# Mutating a minibinder against 7,8-dihydroneopterin aldolase

The target is 7,8-dihydroneopterin aldolase from Marinicella: MDKILIRQLKVDAIIGIHEWEKQNKQALILDLDLSFDCKPAAKSDDINDTLDYFKVCQQLTDFISASRFELIETLAEKSAQMILDYYPCKKVKLSLFKPEAINNTDAVGVRITRSQ

The starting design is a 76-residue minibinder: GKKKAEELYEKAKKRKEELKKFFEEKGVDAQYLLDSLAYILKELKAKIENGEDYKEKLQAAIFMLEILEKKREKAQ

All structures and outcomes here are computed predictions, and none has been tested in the laboratory.

Step 1. The binder mutation Ile67Lys ranks far worse than the starting design. Ile67, on helix 3, lies against the target's Gln59, Met82 and Tyr86, and with lysine there the complex can no longer be modelled reliably. This largely nonpolar patch probably cannot accommodate a charge.

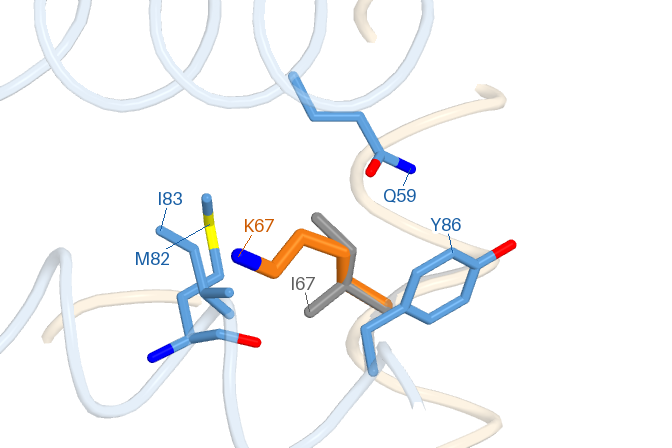
Ile67Lys overlaid on the earlier pose near target Gln59, Met82, Ile83 and Tyr86, with the old side chain gray, the new one orange and target residues blue. Dashes in these pictures mark polar contacts in a single prediction; the text counts only contacts that most of the models share.

Step 2. Tyr39Phe, Ile40Asn, Ile67Leu and Lys74Leu together are expected to reduce affinity sharply, and the binder's placement becomes uncertain. The mutations remove the hydroxyl from Tyr39, which hydrogen-bonds to target Arg68, and put a polar group at the contact with target Ala66. They also remove the amine that can reach the backbone of target Leu84 and Asp85. No single cause can be picked out.

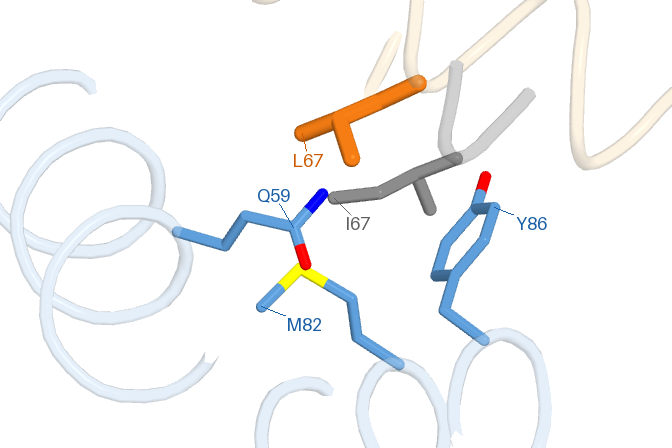
Ile67Leu with target Gln59, Met82 and Tyr86.

Step 3. With Leu8Glu, Tyr39Arg, Phe63Asn and Ile67Val, the design ranks far worse. No dependable binding mode emerges, so the new contacts are unknown. Binder Tyr39 rests against target Ala66 and Arg68, and an arginine in its place might repel Arg68, though three other mutations cloud that reading.

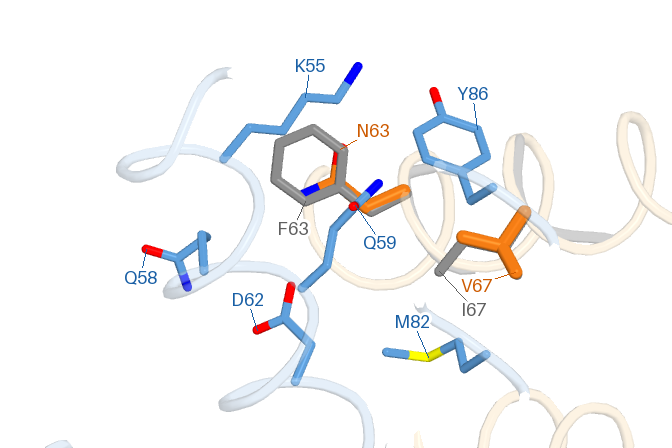
Ile67Val and Phe63Asn overlaid on the earlier pose, near target Lys55, Gln58, Gln59, Asp62, Met82 and Tyr86.

Step 4. Glu66Lys leaves the ranking about the same and is not kept. The binder's glutamate forms a salt bridge with target Lys55 and a hydrogen bond with target Tyr86. Lysine loses both but still leans on Tyr86, which suggests that these polar links add little here.

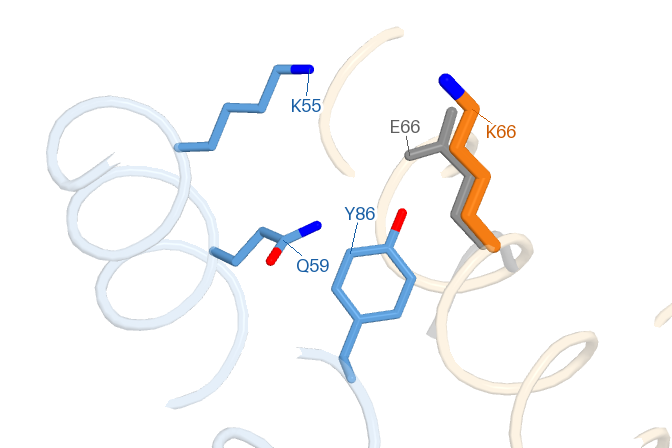
Glu66Lys with target Lys55, Gln59 and Tyr86.

Step 5. Combining Ser36Pro, Ile62Lys and Ile67Val is expected to enhance affinity, and this becomes the best design so far. On helix 2, Pro36 keeps the serine's contact with target Phe63 and also reaches target Ala66, plausibly because its nonpolar ring suits both. Val67 stays against target Met82 and Tyr86 but leaves Gln59. Binder position 62 makes no lasting contact before or after. The credit belongs to the set as a whole.

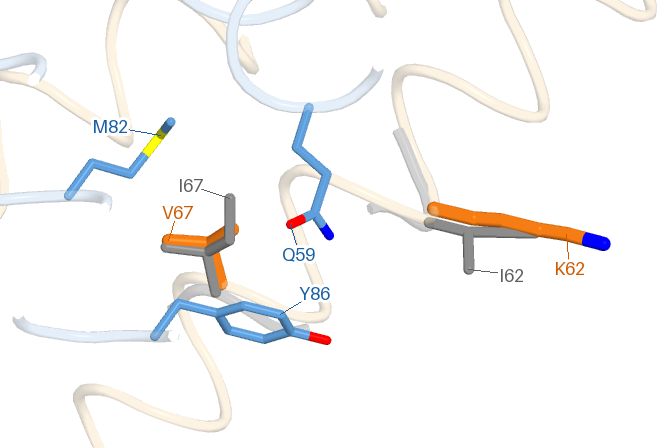
Ile67Val and Ile62Lys, with target Gln59, Met82 and Tyr86.

Step 6. Pro36Asn, Ala60Lys and Lys70His rank far worse than the best design so far, and give no trustworthy complex. A polar amide replaces the proline against target Phe63 and Ala66, a long side chain replaces the alanine beside target Asp62, and the contact with target Tyr86 is altered. Lost nonpolar contact and crowding are both possible causes.

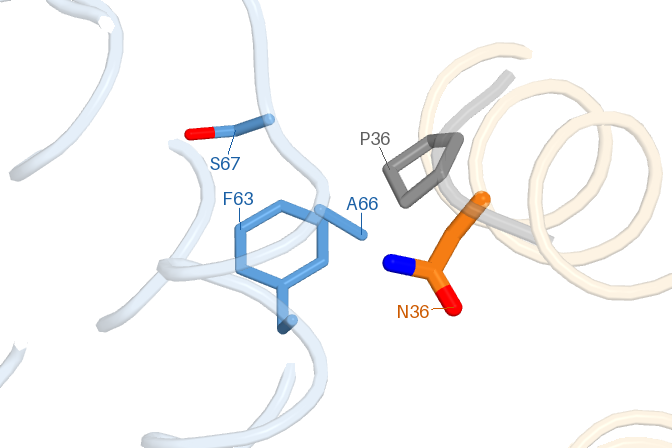
Pro36Asn with target Phe63, Ala66 and Ser67.

Step 7. For Leu33Ala, Phe63Glu, Lys70Leu and Lys71Arg, a large reduction in affinity is predicted, and the docking is unreliable. Alanine shortens the side chain touching target Phe63 and Met82. Glutamate puts a negative charge beside target Gln58 and Gln59, not far from Asp62. Either could be costly, as could replacing the lysines at target Tyr86 and Asp85.

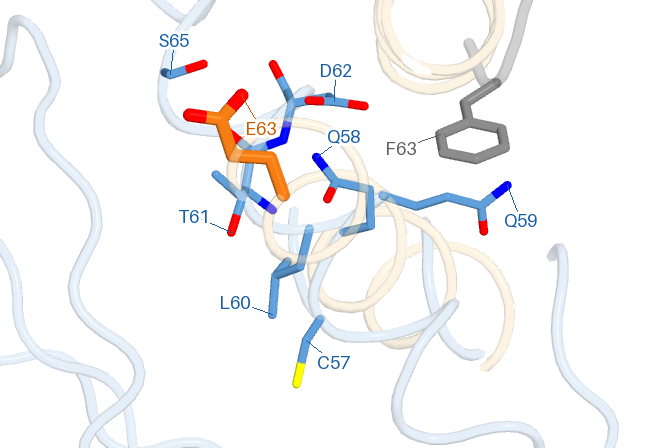
Phe63Glu overlaid on the earlier pose, near target residues Cys57 through Asp62 and Ser65.

Step 8. Tyr32Gly, Lys70Met and Lys71Arg rank far worse, leaving the binder without a clear seat. In the best design so far, Tyr32 spreads across target Phe63, Lys78 and Gln81 and hydrogen-bonds to Asp85. Glycine offers none of this and tends to loosen helices, so it is a likely culprit, although it is not tested alone.

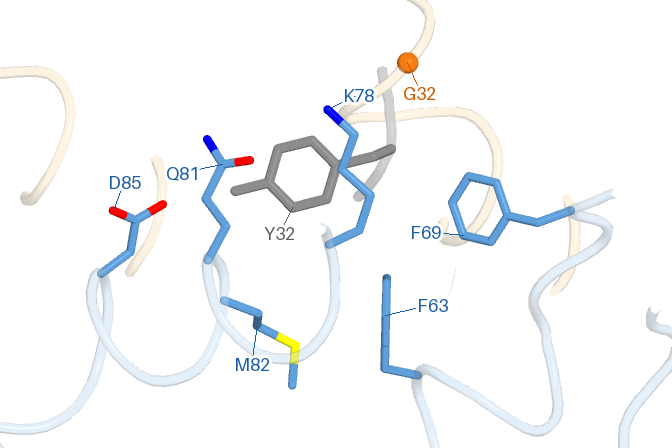
Tyr32Gly overlaid on the earlier pose, near target Phe63, Phe69, Lys78, Gln81, Met82 and Asp85.

Step 9. The set Tyr32Ile, Pro36Asn, Tyr39Gln and Glu66Val is expected to reduce affinity greatly. The model cannot place this variant with any certainty. Three of the mutations fall on the face of helix 2 that covers target Phe63 and Ala66, and stripping three rings from it may leave too little matching surface.

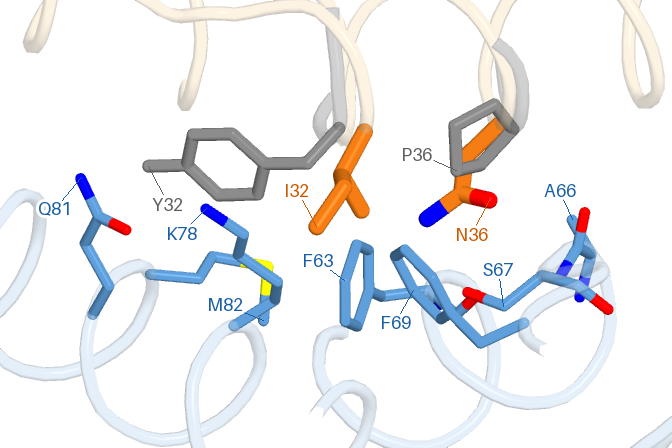
Tyr32Ile and Pro36Asn overlaid on the earlier pose, near target Phe63, Ala66, Ser67, Phe69, Lys78, Gln81 and Met82.

Step 10. Leu33Val, Pro36Leu, Phe63Asn and Lys74His produce a design that ranks far worse, with no settled arrangement on the target. Binder positions 33 and 36 stay nonpolar but change shape against target Phe63, while histidine may be too short to reach the backbone of target Leu84 and Asp85. These effects cannot be separated from each other or from Phe63Asn.

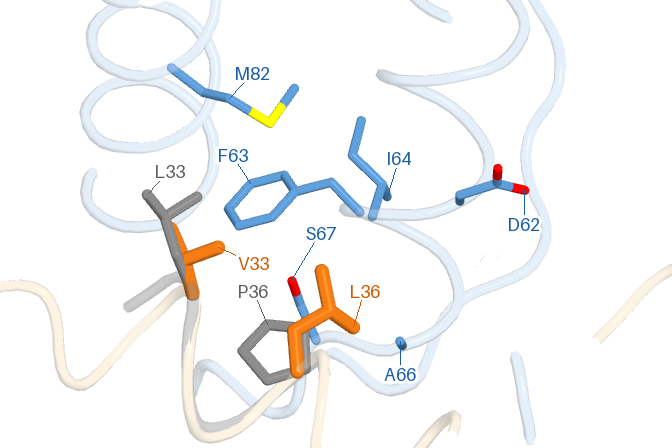
Pro36Leu and Leu33Val overlaid on the earlier pose, near target Asp62, Phe63, Ile64, Ala66, Ser67 and Met82.

Step 11. Leu33Ala on its own ranks far worse, and the predicted complex becomes unreliable. Leucine spans target Phe63 and Met82, a distance that a methyl group is unlikely to cover. This points to Leu33 as a hydrophobic anchor, and its loss could be enough to explain step 7.

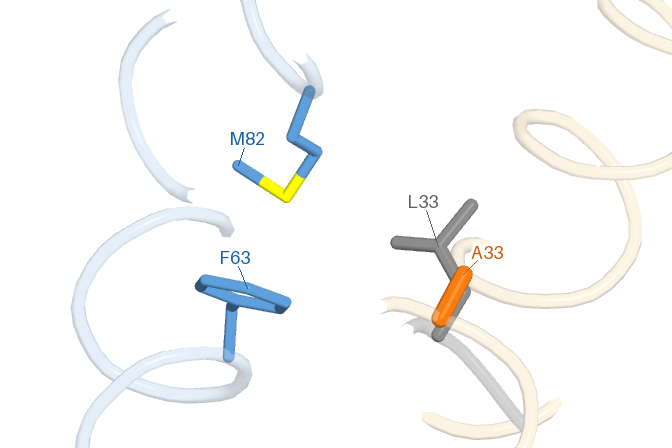
Leu33Ala with target Phe63 and Met82.

Step 12. Tyr39Asp, Phe63His, Val67Leu and Lys74Arg are expected to reduce affinity. There are new links: Asp39 forms a salt bridge with target Arg68, His63 hydrogen-bonds to target Asp62, and Leu67 reaches target Gln59. However, Arg74 lacks the lysine's hydrogen bonds to the target backbone, and binder Leu33 slips off target Met82. Binder Glu66 also shifts its hydrogen bond from target Tyr86 to Gln59. The losses may outweigh the gains.

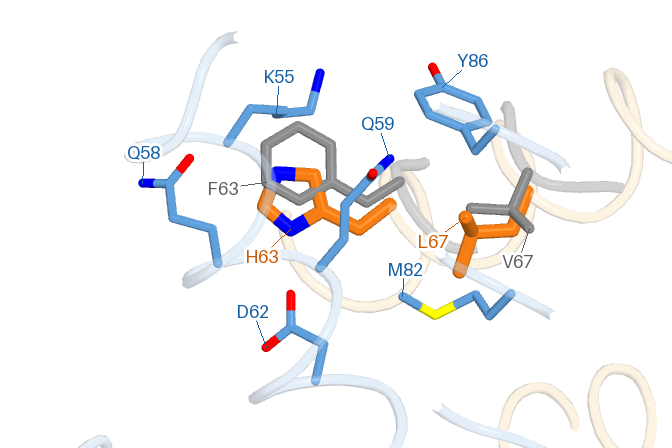
Phe63His and Val67Leu with target Lys55, Gln58, Gln59, Asp62, Met82 and Tyr86.

Step 13. With Leu8Glu, Lys16Tyr, Phe22Trp and Tyr39Asn, the binder ranks better and becomes the best design so far. The first three sit on helix 1, without lasting target contacts. Asn39 gives up the tyrosine's hold on target Arg68 and hydrogen-bonds to the backbone of target Ala66, while binder Pro36 now also touches target Ser67. Two salt bridges disappear, binder Asp29 to target Lys78 and binder Glu66 to target Lys55. The short amide may let helix 2 settle closer, but helix 1 could contribute indirectly.

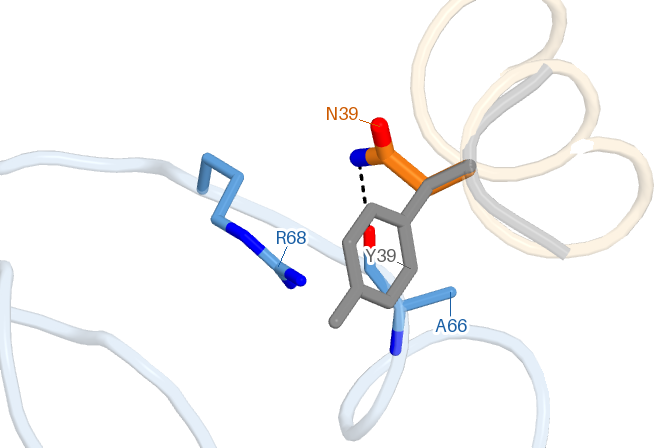
Tyr39Asn with target Ala66 and Arg68.

Step 14. Ala60His ranks worse. Like alanine, the histidine on helix 3 touches target Asp62, and it adds a hydrogen bond to it. The contacts alone do not explain the drop, though the larger ring may fit poorly in this space.

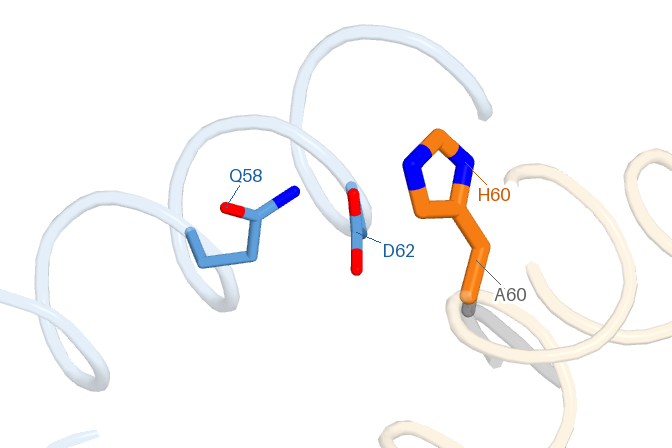
Ala60His with target Gln58 and Asp62.

Step 15. Asn39Glu, Glu66Leu and Val67Tyr are expected to reduce affinity severely, and no credible complex is found. Glutamate cannot donate the asparagine's hydrogen bond to the backbone of target Ala66, and leucine cannot form one with target Tyr86. Tyrosine may overfill the space that valine occupies between target Gln59, Met82 and Tyr86. The share of each is unknown.

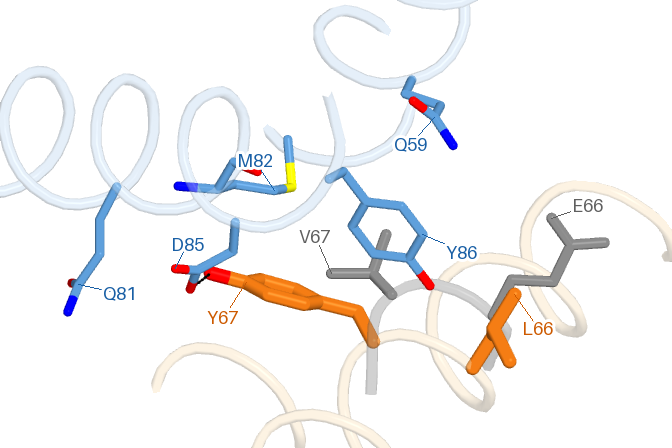
Val67Tyr and Glu66Leu with target Gln59, Gln81, Met82, Asp85 and Tyr86.

Step 16. Phe63Asn alone ranks far better and becomes the best design so far. The binder's phenylalanine touches only target Gln58 at this stage, whereas asparagine hydrogen-bonds to target Asp62. Binder Met64 now meets Asp62 too, and binder Glu66 leaves target Tyr86 and regains its salt bridge with Lys55. A small neutral amide seems to suit this polar surface better than an aromatic ring. The same mutation appears in steps 3 and 10, where its companions or the different background evidently mask any benefit.

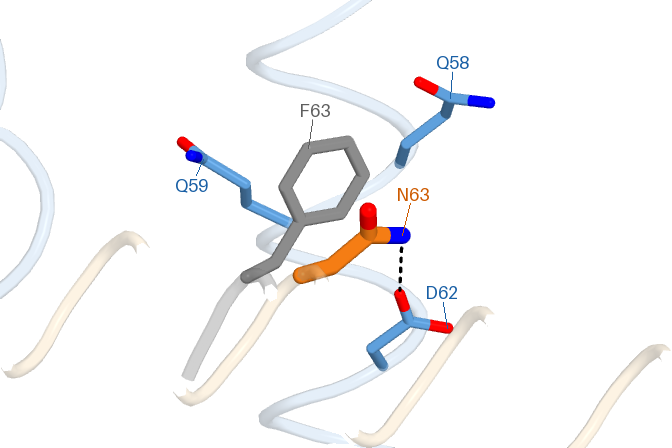
Phe63Asn with target Gln58, Gln59 and Asp62.

Step 17. For Lys74Pro, a large reduction in affinity is expected. Near the end of helix 3, lysine lies along target Asp85 and hydrogen-bonds to the backbone of Leu84 and Asp85. Proline makes no lasting contact with the target and may also distort the helix. A new contact between binder Asn39 and target Arg68 does not compensate.

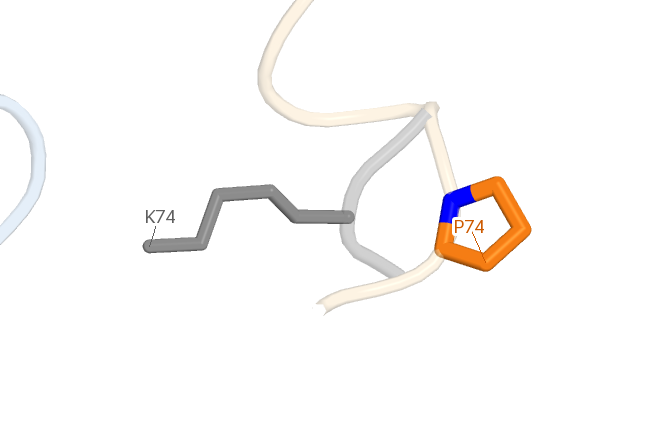
Lys74Pro, with the old binder overlaid on the new pose and no target residue near enough to draw.

The best design overall comes from step 16. It carries Leu8Glu, Lys16Tyr, Phe22Trp, Ser36Pro, Tyr39Asn, Ile62Lys, Phe63Asn and Ile67Val, ranks far better than the start, and has a confidently predicted interface.

Its sequence is: GKKKAEEEYEKAKKRYEELKKWFEEKGVDAQYLLDPLANILKELKAKIENGEDYKEKLQAAKNMLEVLEKKREKAQ

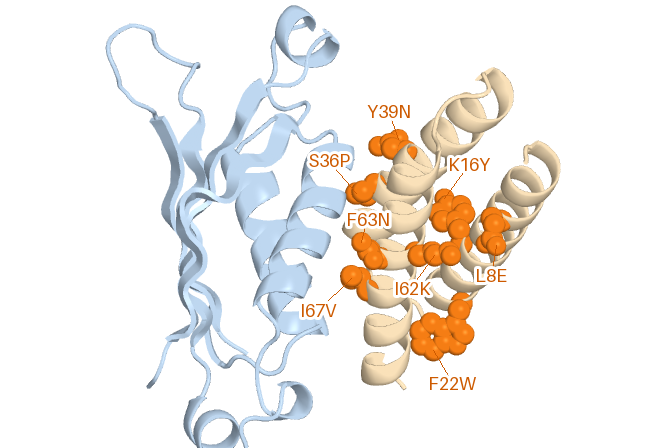
The final complex, with the target pale blue, the binder pale orange and side chains that differ from the start as orange spheres.

The predictions favor a binder that covers the target's Phe63, Met82 and Tyr86 with well-fitted nonpolar side chains. That means a full-sized leucine at binder position 33 and an aliphatic residue such as valine at 67. Tyr32 and Pro36 extend this cover, though they are only ever changed alongside other residues.

Around that core, the predictions favor specific polar partners on the binder: asparagine at 63 for target Asp62, lysine at 74 for the backbone of target Leu84 and Asp85, and, less certainly, asparagine at 39 for the backbone of target Ala66. Binder Lys70 and Lys71 also meet target Tyr86 and Asp85 but are never tested singly, while the salt bridge from binder Glu66 appears dispensable in the starting design.

The binder changes to avoid are lysine at 67, alanine at 33, proline at 74 and a bulky residue such as histidine at 60. An added hydrogen bond or salt bridge does not by itself ensure higher predicted affinity.